# Designing a minibinder against a Pseudomonadota monooxygenase

The target is an antibiotic biosynthesis monooxygenase from Pseudomonadota, and the sequence used here may be just one domain of the protein.

Target sequence: MILRKWTASIRTLDVEAYTRYVETTGAGDYRTTAGYLGHQIVVRTIGDGTSEFSTLSWWSSMEDIKAFAGENPEIARYYPEDDKYLLTRPETVEHYHVVSGAHPPG

The starting design is a 68-residue minibinder with three helices.

Starting sequence: SVEMQYELVRDDIRLMLRRGKIRDAWQALREYIELFLEKKSAGELSKTEIRQYERYIARLYRLIKANQ

Computed backbone of the complex, before any changes:
């Protein structure tokens, strides 16, 4: 099982709108991909009007992630309106082997 | 949700106040009010959600005022 993690900075006031955008774009696409196991969007307020915004998704294998993300799954992929919200634009997405734990809710 | 967005703004403001950034806290409240007014004018809010925003704005104002 693989955890796929993407993290960027956004304005705290944009969290609700960007969550909705991501749920209808990136999250919408991977929900229909074989090997998708679930996702969460998590946020941490920094105290300067910005928040750290992360997408967490769990997958059966890297092969299944490639069906969603293409042959180079570590390269971040962006939708047309991401730049409206993003204060940072990471070039990569991190992947982790899940070695222990319970499955997240939802 | 309206509640989740309030909690994030409140947490930002609390951190600003703890760090002595009072002007930044007032600016954050101003921007939160602008968000509310923009959503209201766009017809994106129910009557219940309008009342929630109004209560949250009043609560944030009192929070900053008490720490001034």

The site on the target has two parts. One is helical and includes T12, L13, V15, E16 and R20. The other comprises the strand residues V43, T45 and T50 and the loop from I46 to G49, whose glycines leave the backbone accessible. The binder lays its first helix across both parts, while its second helix approaches the target's L13 and R20.

All structures and binding outcomes described here are computed predictions, and none comes from an assay. Each trial is compared with the parent sequence, meaning the best design up to that point. Edited positions always belong to the binder.

## 1. R to H at position 19

In the first helix, the binder's R19 hydrogen bonds to the backbone of the target's I46. Replacing it with histidine is predicted to impair binding, and the edit is dropped.

The variant cannot be placed on the target with confidence, so its contacts are unknown. Histidine is shorter than arginine and usually uncharged, and it probably cannot deliver a hydrogen bond donor as far as the loop.

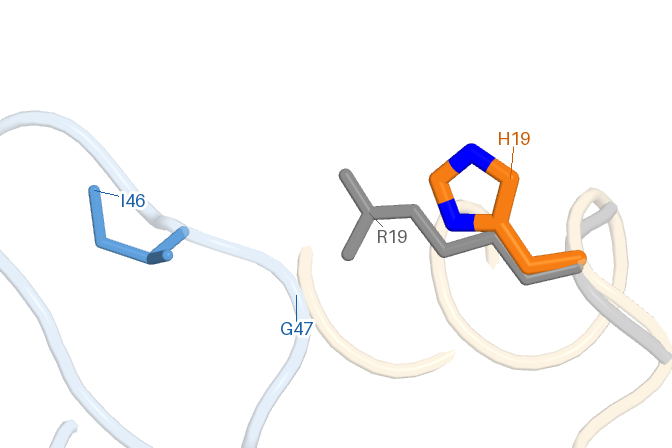
R to H at position 19 beside the target's I46 and G47, with the old side chain in gray, the new one in orange and target residues in blue. In every panel, a dashed line is a polar contact in that particular model; the description keeps to bonds found in a majority of the models.

## 2. D to T at position 12 and Y to V at position 32

The binder's D12 hydrogen bonds to the target's T12 and to the backbone of G47, and rests against T12, G47 and G49. On the second helix, Y32 lies against the target's L13. Together, the edits are predicted to impair binding severely, and neither is kept.

No reliable bound structure emerges. Threonine lacks the carboxylate that accepts hydrogen bonds so readily, and valine offers much less surface than tyrosine. Either loss could matter, and this trial cannot separate them.

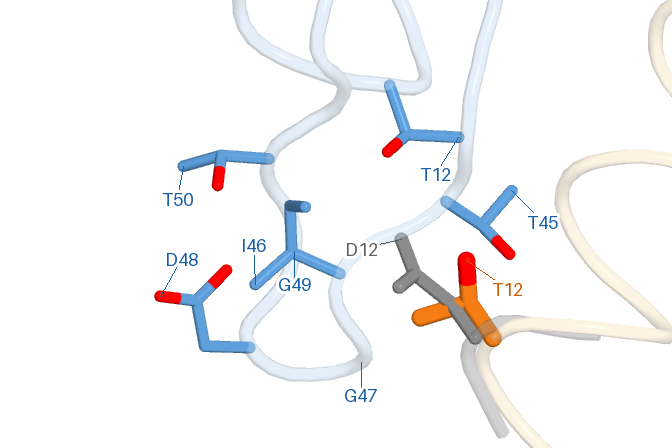
D to T at position 12, with the target's T12 and the stretch from T45 to T50.

## 3. Q to M at position 5

Early in the first helix, Q5 hydrogen bonds to the backbone of the target's T12 and E16 and touches L13. Methionine here is predicted to improve binding, and the variant becomes the parent sequence.

M5 gives up the hydrogen bonds and settles against the target's L13 and E16. A flexible, nonpolar side chain likely covers the leucine and the carbon stem of the glutamate well enough to outweigh that loss.

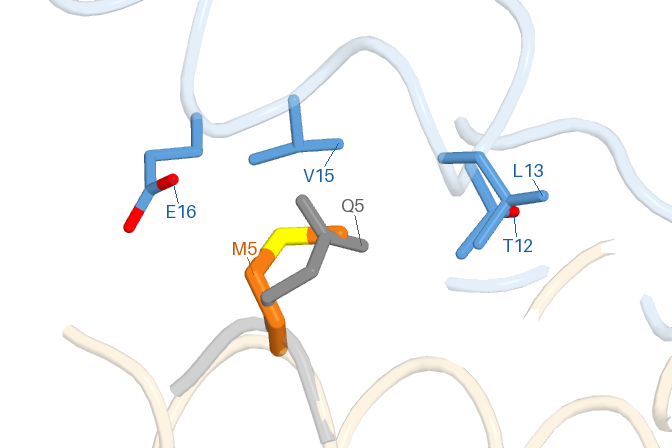
Q to M at position 5, near the target's T12, L13, V15 and E16.

## 4. M to R at position 5

This edit puts arginine in place of the methionine that contacts the target's L13 and E16. The predicted result is sharply impaired binding, so M5 stays.

The modelled complex is too uncertain to show new contacts. Although the target's E16 might seem a good partner for arginine, a bulky charged group is probably costly to bury beside L13.

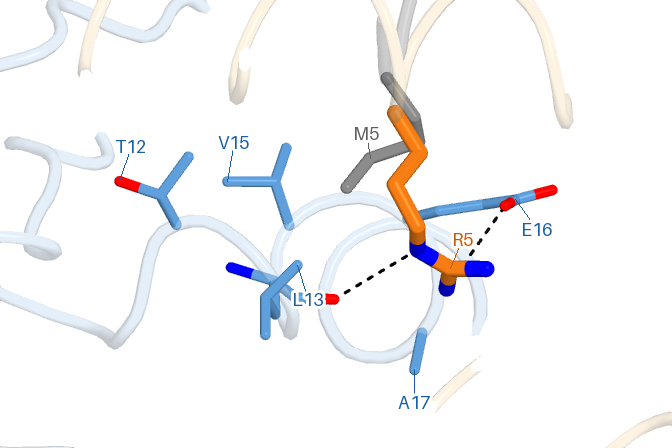
M to R at position 5, with the target's T12, L13, V15, E16 and A17.

## 5. L to Y at position 35

From the second helix, L35 only grazes the target's L13. With tyrosine in its place, binding is predicted to improve, and the edit joins M5 in the parent sequence.

Y35 sits against the target's L13 and hydrogen bonds to E16. Tyrosine seems suited to this mixed patch, offering a ring to the leucine and a hydroxyl to the glutamate. The gain comes even though the binder's D11 loosens its contact with the target's T45, and D12 no longer presses against T12.

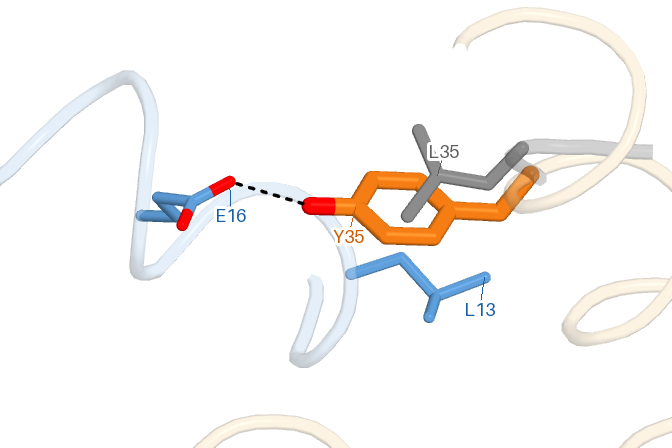
L to Y at position 35, next to the target's L13 and E16.

## 6. A to K at position 58

A58 lies in the third helix and has no lasting contact with the target. Lysine is predicted to leave binding essentially unchanged, and the parent sequence is retained.

K58 also stays clear of the target, which likely explains why the added length and charge make so little difference.

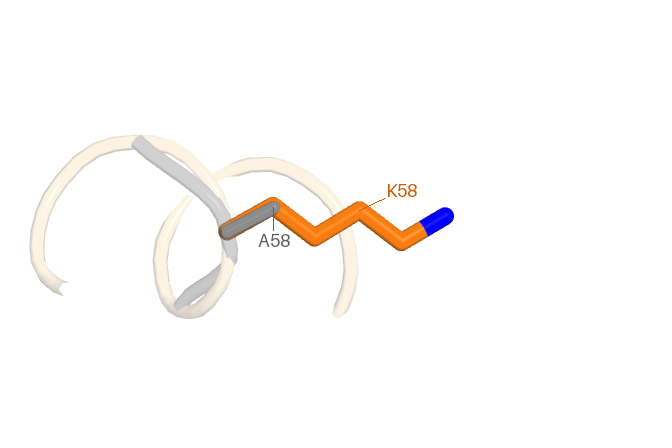
A to K at position 58, with no target residue close enough to draw.

## 7. V to F at position 9 and D to L at position 12

The binder's V9 brushes the target's T12 and L13. D12 hydrogen bonds to the target's T12 and the G47 backbone, and contacts T45 and G47. This pair of edits is predicted to impair binding heavily and is set aside.

The prediction offers no dependable arrangement of the two proteins. Leucine cannot make the aspartate's hydrogen bonds, and phenylalanine may crowd the target's T12 and L13, but their separate effects are unknown.

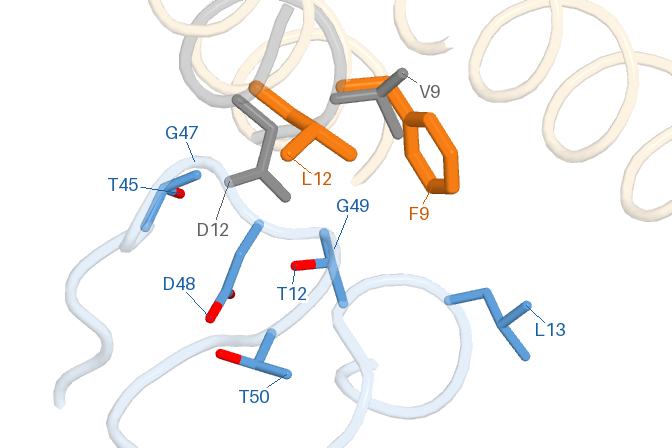
V to F at position 9 and D to L at position 12, with the target's T12, L13, T45 and G47 to T50.

## 8. D to T at position 12

Here threonine alone replaces D12, which bonds to the target's T12 and G47 backbone and touches T45 and G47. Predicted binding is greatly impaired, and the aspartate is kept.

The new threonine retains only a contact with the target's G47 and forms neither hydrogen bond. Its branched side chain and single hydroxyl apparently cannot bridge the target's helix and loop as a carboxylate does. This edit may therefore be enough to explain trial 2, although the parent sequence differs.

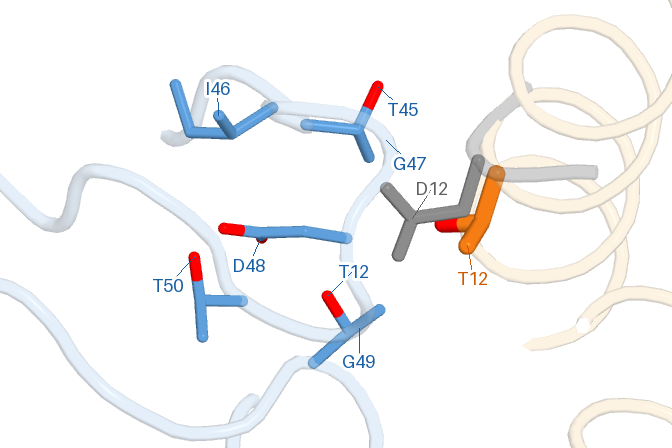
D to T at position 12, facing the target's T12 and T45 to T50.

## 9. L to E at position 15 and Y to S at position 32

The binder's L15 leans on the target's I46 and G47, while Y32 now has only a glancing contact with L13. The combination is predicted to impair binding by a wide margin and is discarded.

E15 touches the target's G47 but loses I46, and S32 remains at the fringe of L13. Elsewhere, the binder's M4 shifts from the target's V15 to E16, and D12 regains close contact with T12. Glutamate may be unwelcome near the loop's backbone carbonyls and D48, or removing the tyrosine ring may unsettle the binder's helices. Neither explanation is isolated.

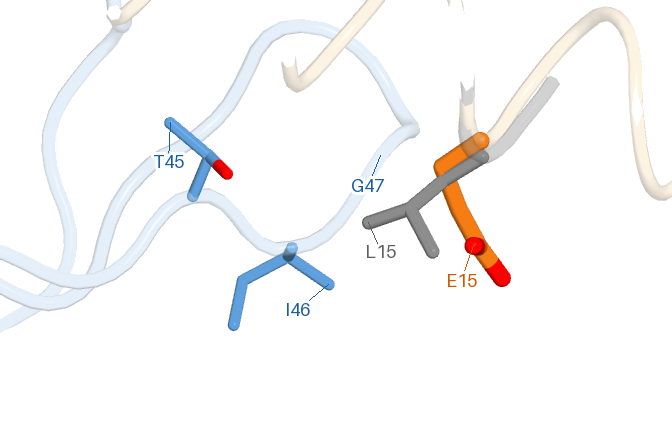
L to E at position 15, alongside the target's T45, I46 and G47.

## 10. V to A at position 9 and L to Y at position 15

V9 lightly touches the target's T12 and L13, and L15 contacts I46 and G47. A large impairment of binding is predicted for these edits, so the parent sequence stands.

A9 just reaches the target's T12, and Y15 lies against T45 and G47 instead of I46 and G47. These modest shifts do not explain the size of the loss, and it cannot be assigned to either edit.

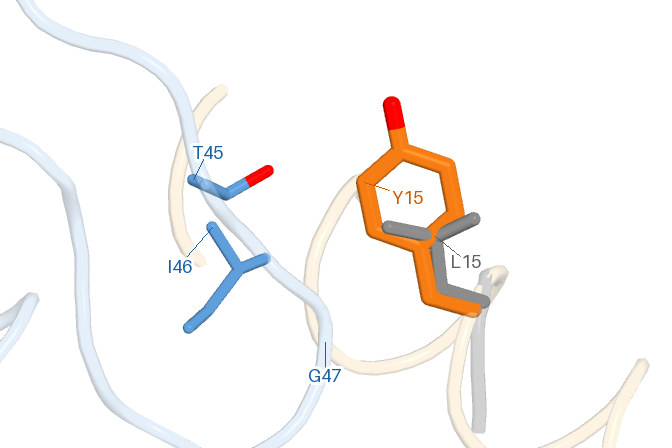
L to Y at position 15, with the target's T45, I46 and G47.

## 11. Y to L at position 35 and K to E at position 39

Y35 contacts the target's L13 and hydrogen bonds to E16. A turn further along the second helix, K39 forms a salt bridge with that same glutamate. Changing both is predicted to impair binding, and the edits are not carried forward.

L35 still contacts the target's L13 but cannot bond to E16, and E39 puts a negative charge near it. Added contacts from the binder's D12 to the target's T12, and from Y32 to L13, do not compensate. Trial 5 suggests that losing tyrosine contributes. Charge repulsion plausibly does too, though it is not tested alone.

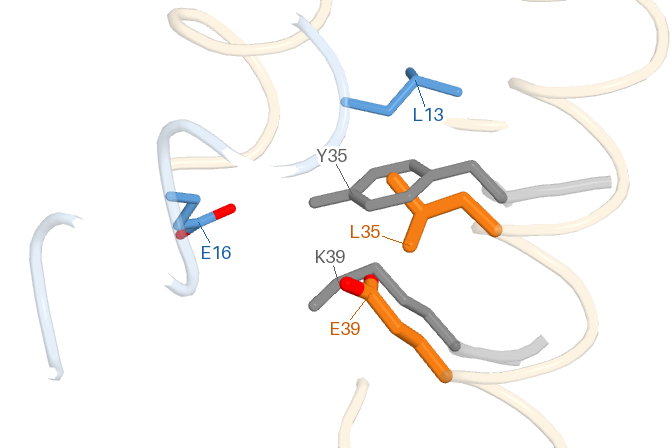
Y to L at position 35 and K to E at position 39, near the target's L13 and E16.

## 12. D to S at position 11 and L to Q at position 15

The binder's D11 scarcely reaches the target's T45, and L15, a helical turn away, rests on I46 and G47. These edits are predicted to improve binding, and both enter the parent sequence alongside M5 and Y35.

S11 contacts the target's T45 and hydrogen bonds to it. Q15 bonds to both the side chain and the backbone of T45 while still touching G47. The binder's D12 also gains close contact with the target's T12 and G49. Neutral polar groups likely suit this threonine and its accessible backbone, but the credit belongs to the pair.

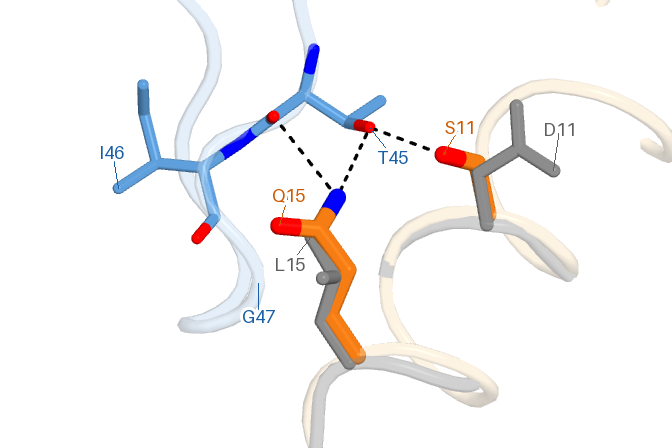
D to S at position 11 and L to Q at position 15, beside the target's T45, I46 and G47.

## 13. M to Q at position 5

M5, which lies against the target's L13 and E16, reverts to the starting glutamine. The reversal is predicted to impair binding, so methionine remains.

Q5 hydrogen bonds to the backbone of the target's L13, and other contacts rearrange. The binder's D12 gains bonds to the I46 and G49 backbone but leaves T45, and Y32 moves against L13. Both Y35 and K39 lose their polar links to the target's E16. Consistent with trial 3, methionine seems the better fit, and it may also seat the binder so that its second helix reaches E16.

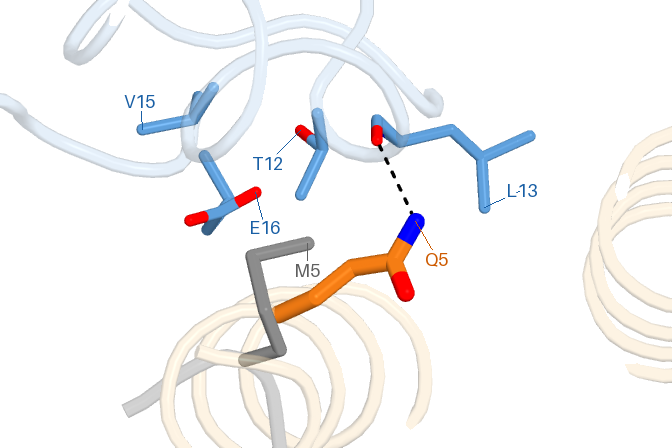
M to Q at position 5, with the target's T12, L13, V15 and E16.

## 14. E to K at position 54

E54, in the third helix, makes no consistent contact with the target. Reversing its charge has little predicted effect on binding, and the edit is not adopted.

K54 finds no partner either, probably because it is too far from the site.

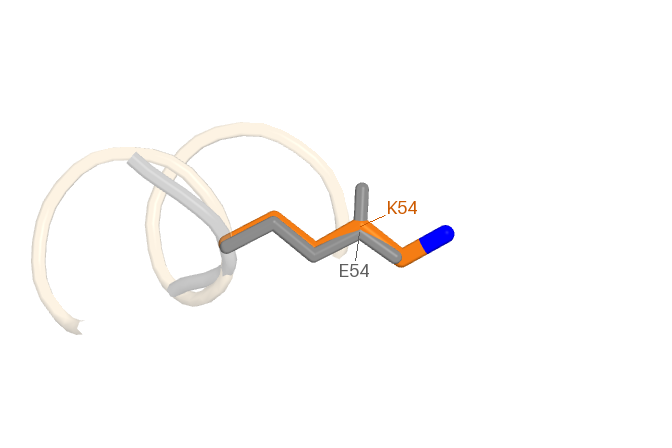
E to K at position 54, where no target residue is near enough to show.

## 15. D to A at position 12

The binder's D12 now nestles among the target's T12, T45, G47 and G49, hydrogen bonding to T12 and the G47 backbone. Trimming it to alanine is predicted to impair binding drastically, and the parent sequence is unchanged.

The variant has no trustworthy bound position. Because alanine is unlikely to clash and fits well in helices, the loss points to the missing carboxylate, in agreement with the threonine result.

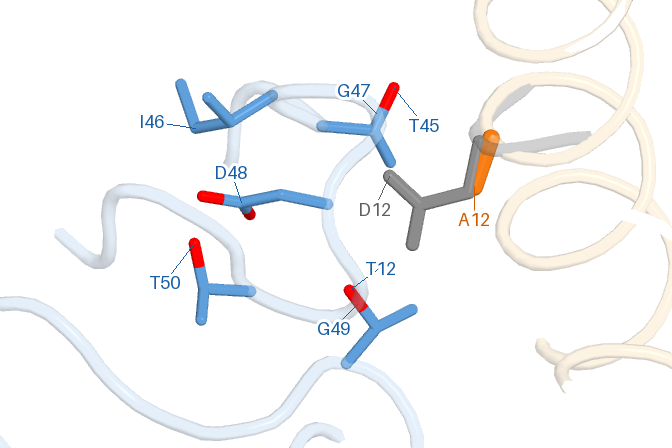
D to A at position 12, with the target's T12 and T45 to T50.

## 16. R to Q at position 19

R19 hydrogen bonds to the backbone of the target's I46 and G47. With glutamine, the prediction is impaired binding, so arginine stays.

Q19 keeps no stable contact with the target, and the binder's D12 loses its snug fit against the target's T12. Like histidine, glutamine can donate hydrogen bonds but probably lacks the reach and positive charge that serve arginine here.

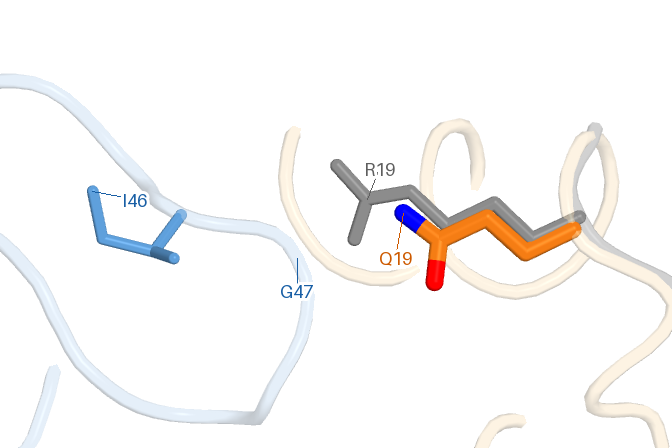
R to Q at position 19, near the target's I46 and G47.

## 17. Q to M at position 52

Q52 belongs to the third helix and has no persistent contact with the target. Binding is predicted to stay about the same with methionine, and the edit is left out.

M52 likewise remains off the interface, so its nonpolar surface presumably has nothing on the target to cover.

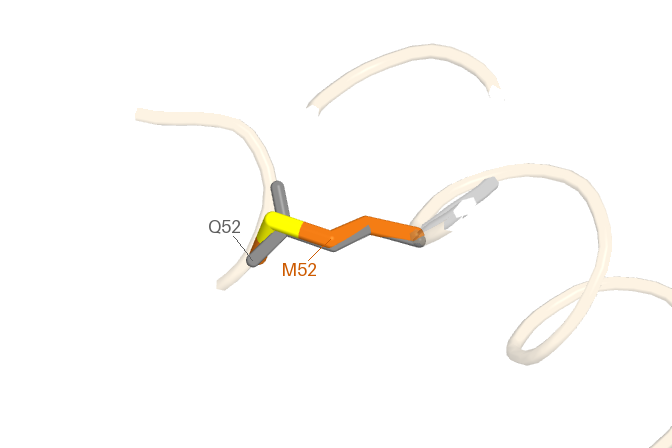
Q to M at position 52, with no target residue within drawing distance.

## The best design and what the target wants

The best design is the parent sequence established in trial 12. It carries Q to M at position 5, D to S at position 11, L to Q at position 15 and L to Y at position 35. It is predicted to bind far better than the starting design, and its interface is modelled with confidence.

Final sequence: SVEMMYELVRSDIRQMLRRGKIRDAWQALREYIEYFLEKKSAGELSKTEIRQYERYIARLYRLIKANQ

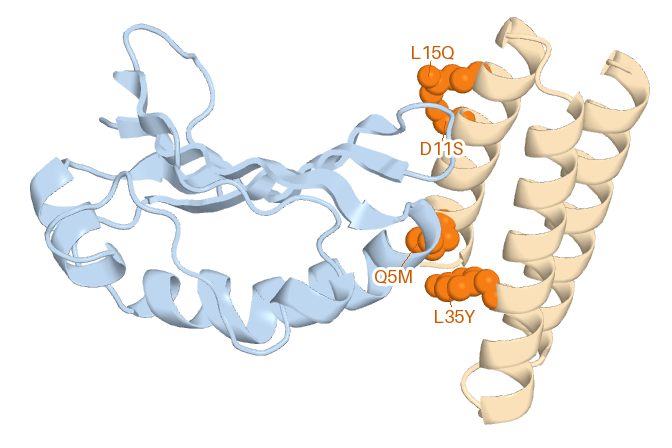
The whole final complex, with the target in pale blue, the binder in pale orange and the side chains that differ from the start as orange spheres.

Along the target's strand and loop, the predictions favor well-placed hydrogen bonding groups. The clearest requirement is aspartate at binder position 12, linking the target's T12 to the G47 backbone. Arginine at position 19 reaches the backbone of I46 and G47, where the shorter histidine and glutamine fare worse. Serine at 11 and glutamine at 15 are favored as a pair around the target's T45.

At the target's helical patch, the predictions favor nonpolar cover for L13 and polar partners for E16. Methionine at binder position 5 and tyrosine at 35 provide this, joined by a salt bridge from K39, although that lysine also lies near the target's positive R20. The binder's S1, L8 and M16 contact the target's E16, the V15, V43 and T45 cluster, and G47 and D48, respectively, but their importance is untested. The third-helix edits at positions 52, 54 and 58 make little predicted difference.

The predictions argue most strongly against giving up the carboxylate at position 12 or putting arginine at position 5. Glutamate or tyrosine at 15, glutamate at 39 and the substitutions at 9 and 32 also call for caution, though each appears only alongside another edit.